Reshaping a minibinder for a DUF2383 domain-containing protein

The target, a DUF2383 domain-containing protein or one domain of it: MEANKSYKSFNENKSIEELKYNMLQYTIRIEEELIEYKFYQNLIEASTFKGNSMNLFENLEMFKKDIKTTEKEAFALLDEIKLHSNSISNKIECDDLSCDNFFINKHNELEEKTYNFFRKCKAFKIQMFQYLESVLKI

The starting design, an 84-residue minibinder: DDDDDDDDDEDEEEKRQLRKILMEIADRMRKEVPDDEEDPLEEEFDELASGDYDVEELMRILKKFLKILAKFLKNTDDFDDDDD

Predicted starting complex, target first:
């Protein structure tokens, strides 16, 4: 329905403490996704499925691969957030306007990556849950 | 004589693991439920926690979980979506 949705930044007027808090919250949420994805891997491996379902093995292997890809993205994103959080700490002593603009732009880029990561996670979960529900034996 | 039925033991262990996986997923999803909603899995979680389950019941509960979770995610907005 929404054909032209994109991430919009509203960080231009936020304090340094607010930006740092946001990065902490993103870190926590990403780490929770990693824990959830471990359970999804276990669920796929443990579940009993209809033996006659078309392309069952191929689809299960696709979901396992997507889980692994998502885990790699999560670790890479956590590393970027950590580096940026360190930059926030170092920038507290910089009151220059040019520091603020450069810093905010990098912060916005990272938030967009984080938003897109969560959006992809949500889409993946919906697809996986619907598929697994359709192929479960019962 | 009981130890020779490995197939039965693996099925029982796999179902115990599935039960634990479902309970953990439900616990984590409960923390993500918005304030305006009850836990969408509460009844299924209570059933899973309280019963001596058989294979068919665990699969029925799993199927319900997956359907409820997919619907919940479709209806839940992201925290940082563009509807602010």
């Amino acid at each position: 329905m929404e054909a032209n949705k994109s991430y919009k930044s509203f960080n231009e007027n936020k304090s340094i403490e607010e930006l740092k808090y946001n990065m902490l919250q993103y870190t926590i949420r990403i780490e929770e996704e990693l824990i959830e994805y471990k359970f999804y891997q276990n669920l796929i491996e443990a579940s009993t499925f209809k033996g006659n379902s078309m392309n069952l093995f191929e689809n299960l292997e696709m979901f396992k691969k997507d889980i692994k890809t998502t885990e790699k993205e999560a670790f890479a994103l956590l590393d970027e957030i950590k580096l940026h959080s360190n930059s926030i700490s170092n920038k507290i002593e910089c009151d220059d306007l040019s520091c603020d603009n450069f810093f905010i732009n990098k912060h916005n880029e990272l938030e967009e990556k984080t938003y897109n990561f969560f959006r992809k996670c949500k889409a993946f979960k919906i697809q996986m849950f619907q598929y697994l529900e359709s192929v479960l034996k019962i | 004589d009981d130890d020779d039925d490995d197939d039965d033991d693996e099925d029982e262990e796999e179902k115990r693991q599935l039960r634990k996986i479902l309970m953990e997923i439900a616990d984590r999803m409960r923390k993500e439920v918005p304030d305006d909603e009850e836990d969408p899995l509460e009844e299924e979680f209570d059933e899973l926690a309280s019963g001596d389950y058989d294979v068919e019941e665990l699969m029925r509960i799993l199927k319900k979980f997956l359907k409820i979770l997919a619907k919940f995610l479709k209806n839940t907005d992201d925290f940082d979506d563009d509807d602010d």

The site is mostly helical. It includes a hydrophobic surface formed by target F39, Y40, L43, F129, L132 and L136, with charged residues such as E32, E36, K125 and E133 nearby. The binder meets it with its first and third helices, and ends in a tail rich in aspartate.

Every structure and outcome here is a prediction, with no experimental measurement behind it. Each step makes one or more substitutions in the binder, starting from the best design so far.

Does the L62F variant bind the target more tightly than the starting design?

Result: No, it is predicted to bind far less tightly. Binder L62, in the third helix, rests against target L43 and L136. With phenylalanine there, the model finds no reliable pose. A flat, rigid ring may suit this spot less well than leucine, but there are no new contacts to check that against.

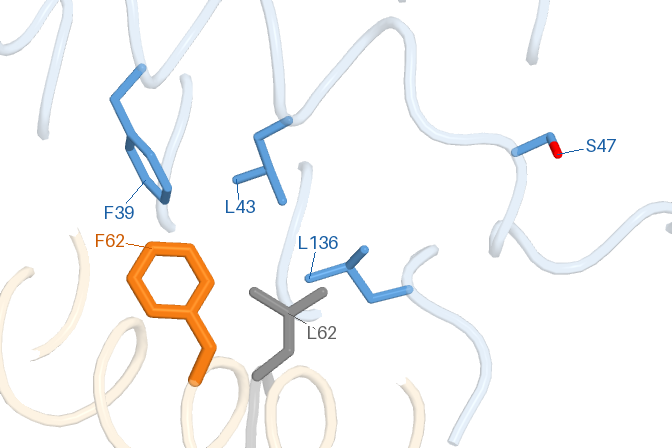
L62F near target F39, L43, S47 and L136, with the old side chain in gray, the new one in orange and target residues in blue. The close-ups each come from a single predicted structure, whose polar contacts are dashed; the text goes by what most predictions agree on, which may be fewer bonds.

Should L66K be avoided?

Result: Yes, predicted binding drops sharply. Binder L66, one helical turn further on, lies against target F129, L132 and E133. Lysine might seem a partner for E133, but the variant has no trustworthy pose. The likely problem is a charge placed where two hydrophobic neighbors need covering.

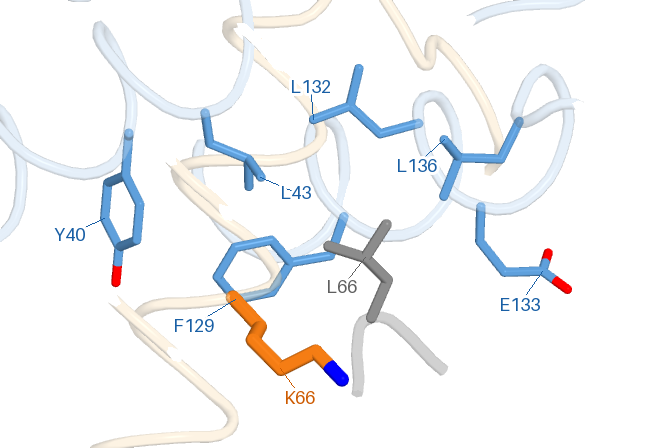
L66K overlaid on the earlier design's pose, with target Y40, L43, F129, L132, E133 and L136.

Does E32Y improve binding to the target?

Result: Yes, modelled binding improves greatly. Binder E32, in the first helix, sits close to the target's own E32, pairing two negative charges. Tyrosine removes that pairing and hydrogen bonds to target E36, and both effects plausibly help.

The pose also shifts. Binder Q17 gains a hydrogen bond to target S47, binder L18 meets target T48, and binder K31 forms a salt bridge with target E36. Binder I21 and L62 lose touch with target N42 and L43, respectively. E32Y is carried forward.

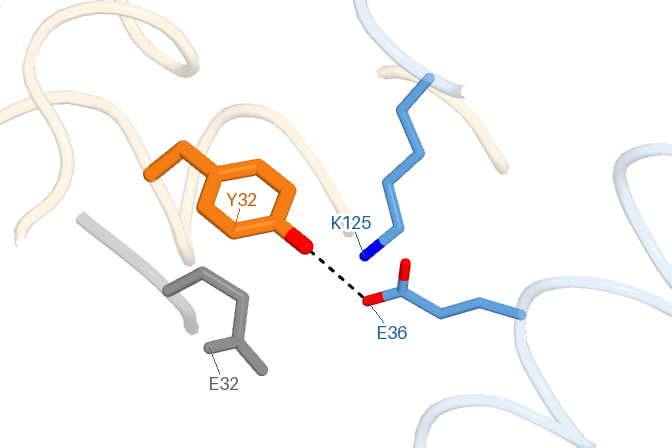
E32Y with target E36 and K125, the old binder overlaid on the new pose.

Does D84N cost us anything in binding?

Result: No, predicted binding holds about level. The binder's terminal aspartate has no stable contact, and asparagine only grazes target Y115. Removing this charge appears to matter little, and the substitution is not kept.

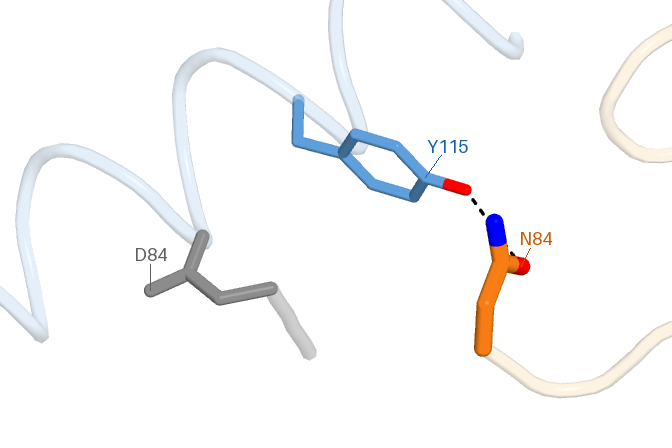
D84N near target Y115, the old binder overlaid on the new pose.

Does the L69M variant bind more tightly than the best design so far?

Result: No, it is predicted to bind less tightly. Leucine and methionine both contact target F129 from the third helix. Binder L62 regains target L43, but the contacts from binder Q17, L18 and K31 to target S47, T48 and E36 disappear. Flexible methionine may seat the binder differently from branched leucine. L69 stays.

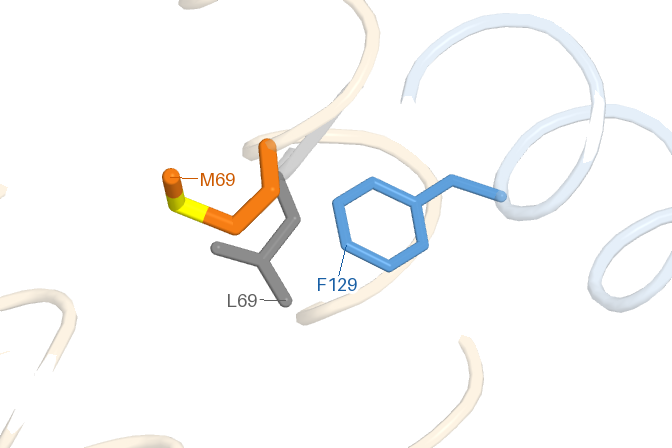
L69M beside target F129.

Should L73E/F79N/D82S/D83H be avoided?

Result: Yes, computed binding falls a long way. Binder L73, in the third helix, covers target K125, I126 and F129. Glutamate makes a salt bridge with K125 but gives up F129. In the tail, binder F79 touches target Y26 and F118, while asparagine finds no steady partner. Positions 82 and 83 have none before or after.

The pose shifts, again losing the contacts of binder Q17, L18 and K31. Lost hydrophobic packing probably outweighs the new salt bridge, though no single substitution can be blamed.

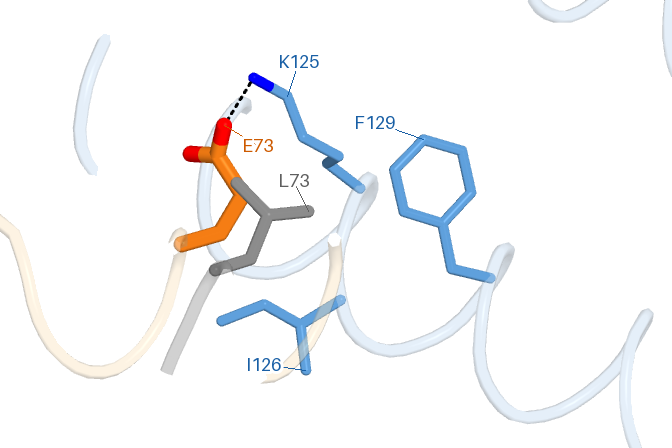
L73E with target K125, I126 and F129.

Does D82V improve on the best design so far?

Result: No, predicted binding is on a par. Valine gives this previously unengaged tail position a contact with target Y115, while binder Q17 loses its hydrogen bond to target S47. The two may offset each other, and the substitution is set aside.

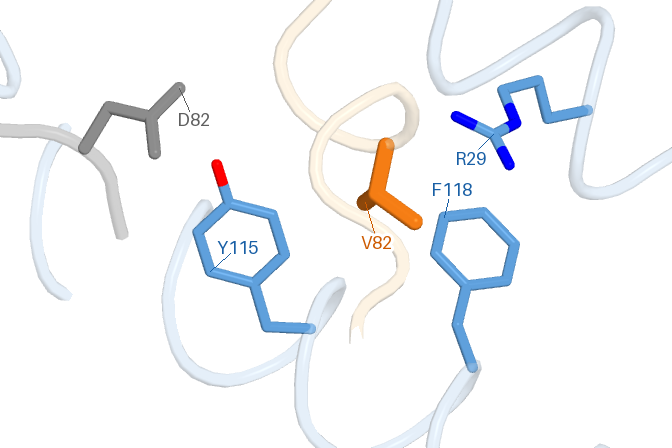
D82V near target R29, Y115 and F118, the old binder overlaid on the new pose.

Does R28I/M59K/D78V/D82L cost us any binding?

Result: No, the design gains predicted binding. In the first helix, binder R28 contacts target F39, and isoleucine reaches both F39 and Y40. In the third, binder M59 touches target T48 and I138. Lysine keeps I138, lets go of T48 and hydrogen bonds to the backbone of target K137.

In the tail, binder D78 only brushes target R119 and K122, whereas valine settles against target Y115, F118 and R119. Leucine at binder position 82 adds a contact with target R29. Nonpolar side chains on aromatic surfaces are a plausible source of the gain, but the credit belongs to the group. All four join E32Y in the best design so far.

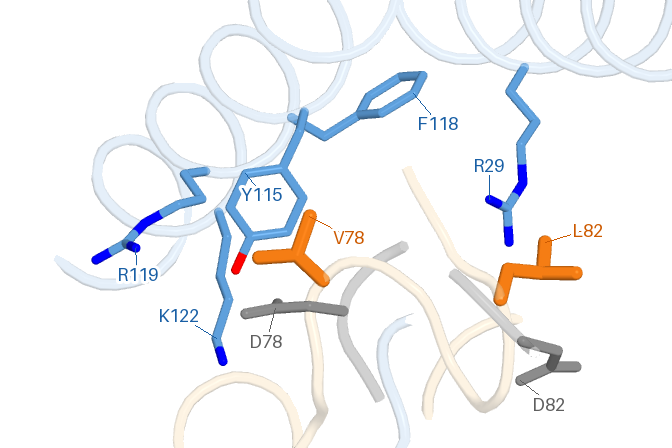
D78V and D82L with target R29, Y115, F118, R119 and K122.

Does the I21N/F79Q/D83N/D84N variant bind more tightly?

Result: No, the model has it binding less tightly. Asparagine at binder position 21 still touches target F39 and L43, but puts a polar group on that hydrophobic surface. Binder F79 contacts target Y26, Y115 and F118, and glutamine keeps only Y115. D83N loses target Y7, and position 84 remains free.

Despite a few new contacts elsewhere, binder Q17 loses its hydrogen bonds to target S47, and binder L18 leaves target T48. Weaker hydrophobic packing is a reasonable explanation, and the set is dropped.

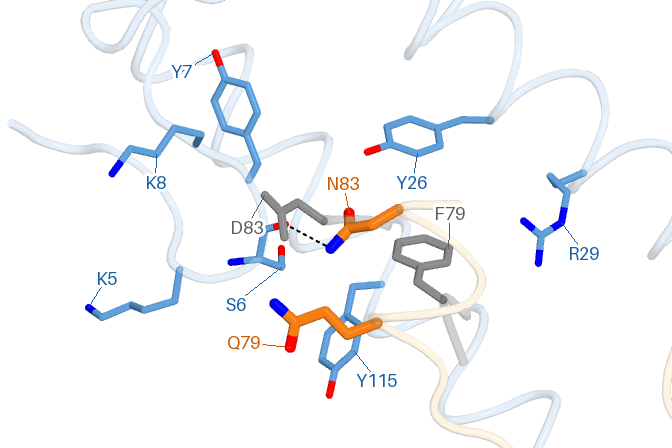
F79Q and D83N with target residues including Y7, Y26, R29 and Y115.

Should K31Y/K63N/L69V/T76D be avoided?

Result: Yes, expected binding drops steeply. K31Y trades the salt bridge with target E36 for a hydrogen bond to target R29. Binder K63, in the third helix, forms a salt bridge with target E133, hydrogen bonds to the backbone of target E133 and L136, and leans on both and on I138. Asparagine retains only the E133 backbone bond and the I138 contact.

L69V still touches target F129, and T76D preserves a backbone hydrogen bond to target K122. Losing two salt bridges is a likely cause, although the smaller valine could contribute too.

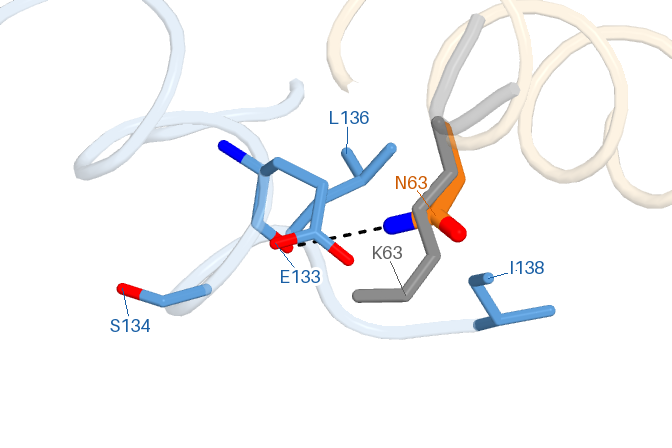
K63N with target E133, S134, L136 and I138.

Does L62I improve binding over the best design so far?

Result: No, predicted binding declines. Both side chains touch target L136, and binder K59 even gains a contact there, so the contacts don't explain the loss. Isoleucine branches closer to the backbone and favors helices less than leucine, which may matter here. L62 stays.

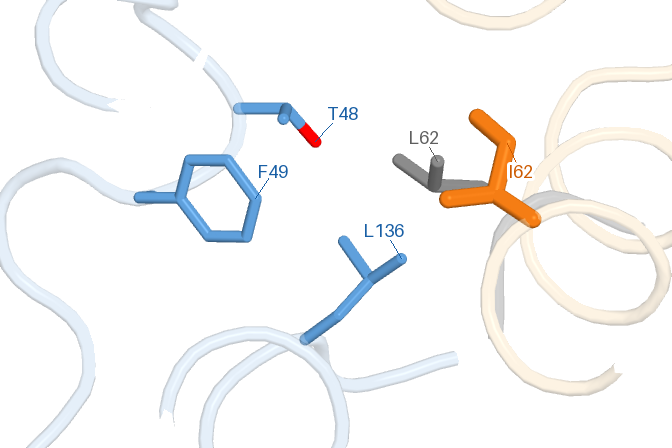
L62I with target T48, F49 and L136.

Does D84N cost anything in the current design?

Result: No, computed binding is again about the same. Neither residue holds a contact with the target, consistent with a loose chain end. The design keeps D84.

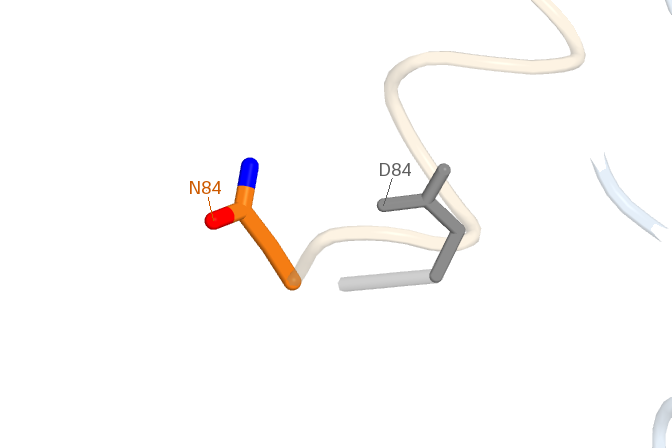
D84N, the old binder overlaid on the new pose, with no target residue close enough to draw.

Does the Q17I/L73F/F79A/D84K variant bind more tightly?

Result: No, it is predicted to bind about as tightly. Q17I gives up the hydrogen bonds to target S47, and F79A reduces an aromatic cluster to a light touch on target Y115. L73F keeps target K125, I126 and F129, while D84K just reaches target R29.

Binder D81 gains a salt bridge and a backbone hydrogen bond with target R29, which may offset the losses. Neither Q17 nor F79 appears indispensable in this combination, but the set is not kept.

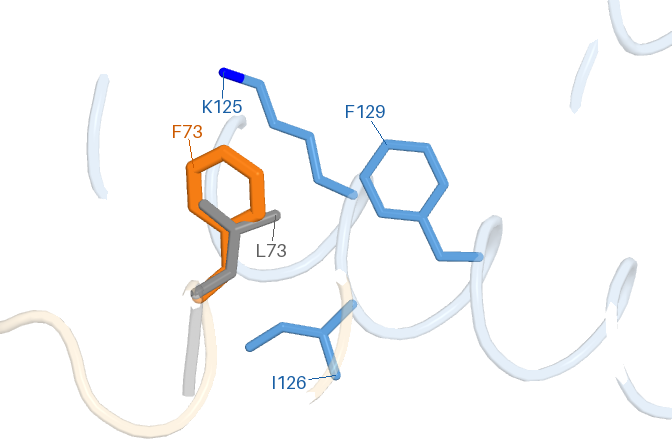
L73F with target K125, I126 and F129.

Should R60Y/L62W/L82E/D83V be avoided?

Result: Yes, modelled binding drops. R60Y keeps its contact with target I138. Tryptophan at binder position 62 reaches beyond target L136 to L43, A46 and T48, so a large ring can be accommodated. However, binder Q17 loses target A46 and the backbone bond to S47, and binder I21 loses target F39.

In the tail, L82E and D83V lose target R29 and Y7, respectively. Tryptophan may nudge the first helix away, but the tail could also be responsible.

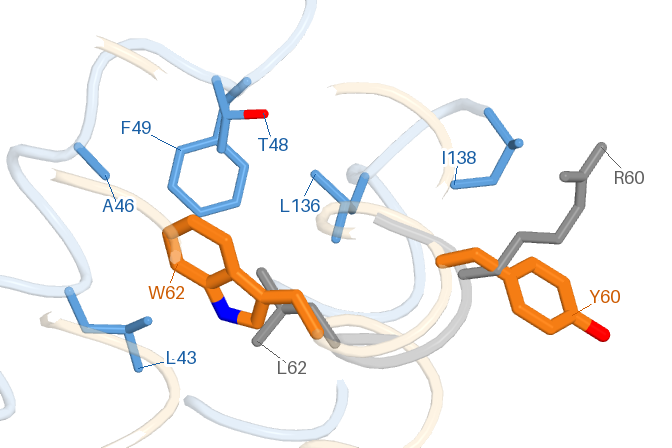
L62W and R60Y with target L43, A46, T48, F49, L136 and I138.

Does L18P/K59N/R60S/A70L improve binding?

Result: No, predicted binding declines sharply. L18P removes the contact with target T48 and puts a helix breaker in the first helix. Nearby, binder Q17 loses its hydrogen bonds to target S47, and further along binder I28 loses target Y40.

K59N hydrogen bonds to the backbone of target T48 and K137 but leaves I138, which R60S now scarcely reaches. A70L turns light contacts with target I126, F129 and Q130 into fuller packing. Proline is the natural suspect, though it is not tested alone.

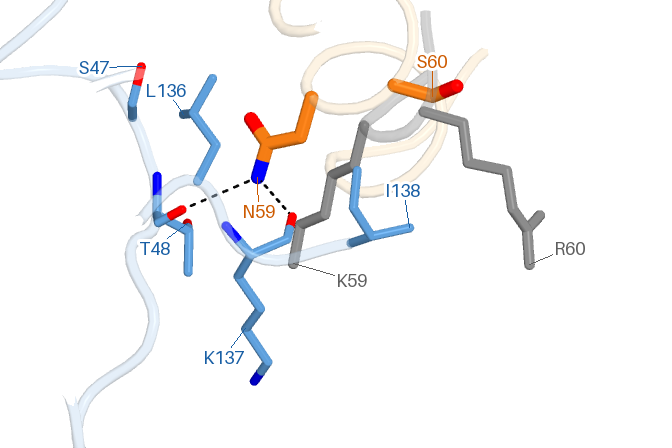
K59N and R60S with target S47, T48, L136, K137 and I138.

Does R60M/F79Y/L82F/D83R cost us any binding?

Result: No, expected binding holds. R60M still touches target I138. F79Y keeps target Y115 but loses Y26 and F118, while L82F leaves target R29 to cover Y26, E111, T114, Y115 and F118. D83R exchanges target Y7 for a faint contact with E111. One tail residue seems to take over the aromatic patch from another, and the best design so far is unchanged.

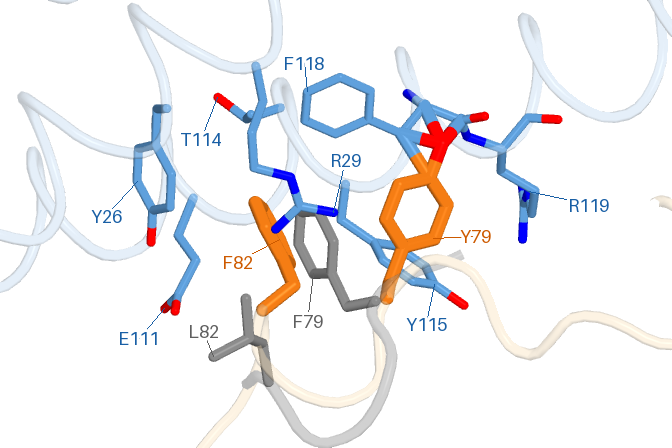
L82F and F79Y with target residues including Y26, E111, T114, Y115 and F118.

Does the E14L/I28V/L66K/D84M variant bind more tightly?

Result: No, it is predicted to bind far less tightly. No dependable pose emerges. Beforehand, binder E14 only skims target S47 and T48, binder I28 lies on target F39 and Y40, and binder D84 is free. L66K again puts a charge at the contact with target F129, L132 and E133. It abolished a reliable pose on its own earlier, making it the likeliest cause.

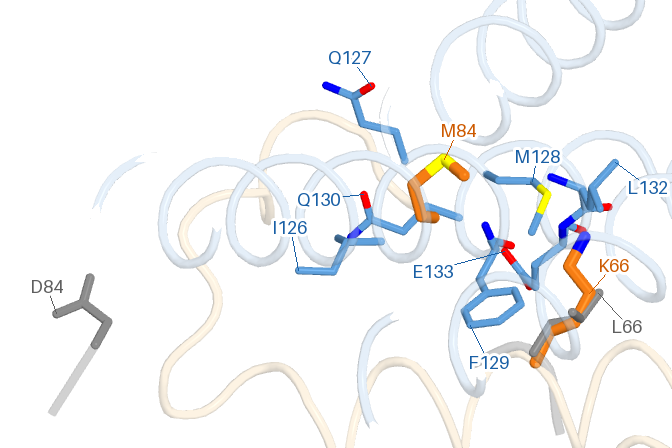
L66K and D84M overlaid on the earlier design's pose, with target residues including I126, F129, L132 and E133.

The best design overall carries R28I/E32Y/M59K/D78V/D82L. It has a confidently modelled interface and is predicted to bind far better than the start.

Its sequence: DDDDDDDDDEDEEEKRQLRKILMEIADIMRKYVPDDEEDPLEEEFDELASGDYDVEELKRILKKFLKILAKFLKNTDVFDDLDD

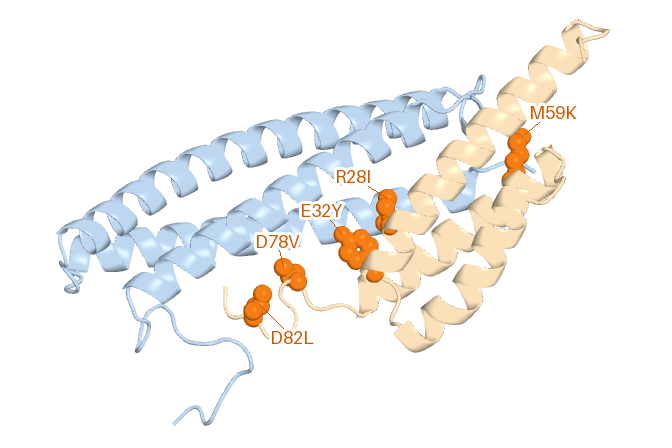
The final complex, with the target in pale blue, the binder in pale orange and side chains that differ from the start as orange spheres.

The predictions favor a hydrophobic face on the binder's third helix, with leucines at 62, 66 and 69 covering target L136, L132 and F129. Even conservative replacements at 62 and 69 fare worse, and lysine at 66 is one to avoid. Position 73 appears to want a nonpolar side chain, with leucine or phenylalanine both reaching target F129.

On the first helix, the clearest preference is tyrosine over glutamate at 32, where it hydrogen bonds to target E36 and K125 in the final model. Combined substitutions also suggest keeping isoleucines at 21 and 28 against target F39, L43 and Y40, and keeping proline out of position 18.

Around that core, the models favor lysines at binder positions 31 and 63 to pair with target E36 and E133, and at 59 to reach the backbone of target K137, though none is tested alone. The tail is more forgiving. Nonpolar residues at 78, 79 or 82 can cover the patch around target Y115 and F118 in several ways, while the charge at position 84 seems to matter little.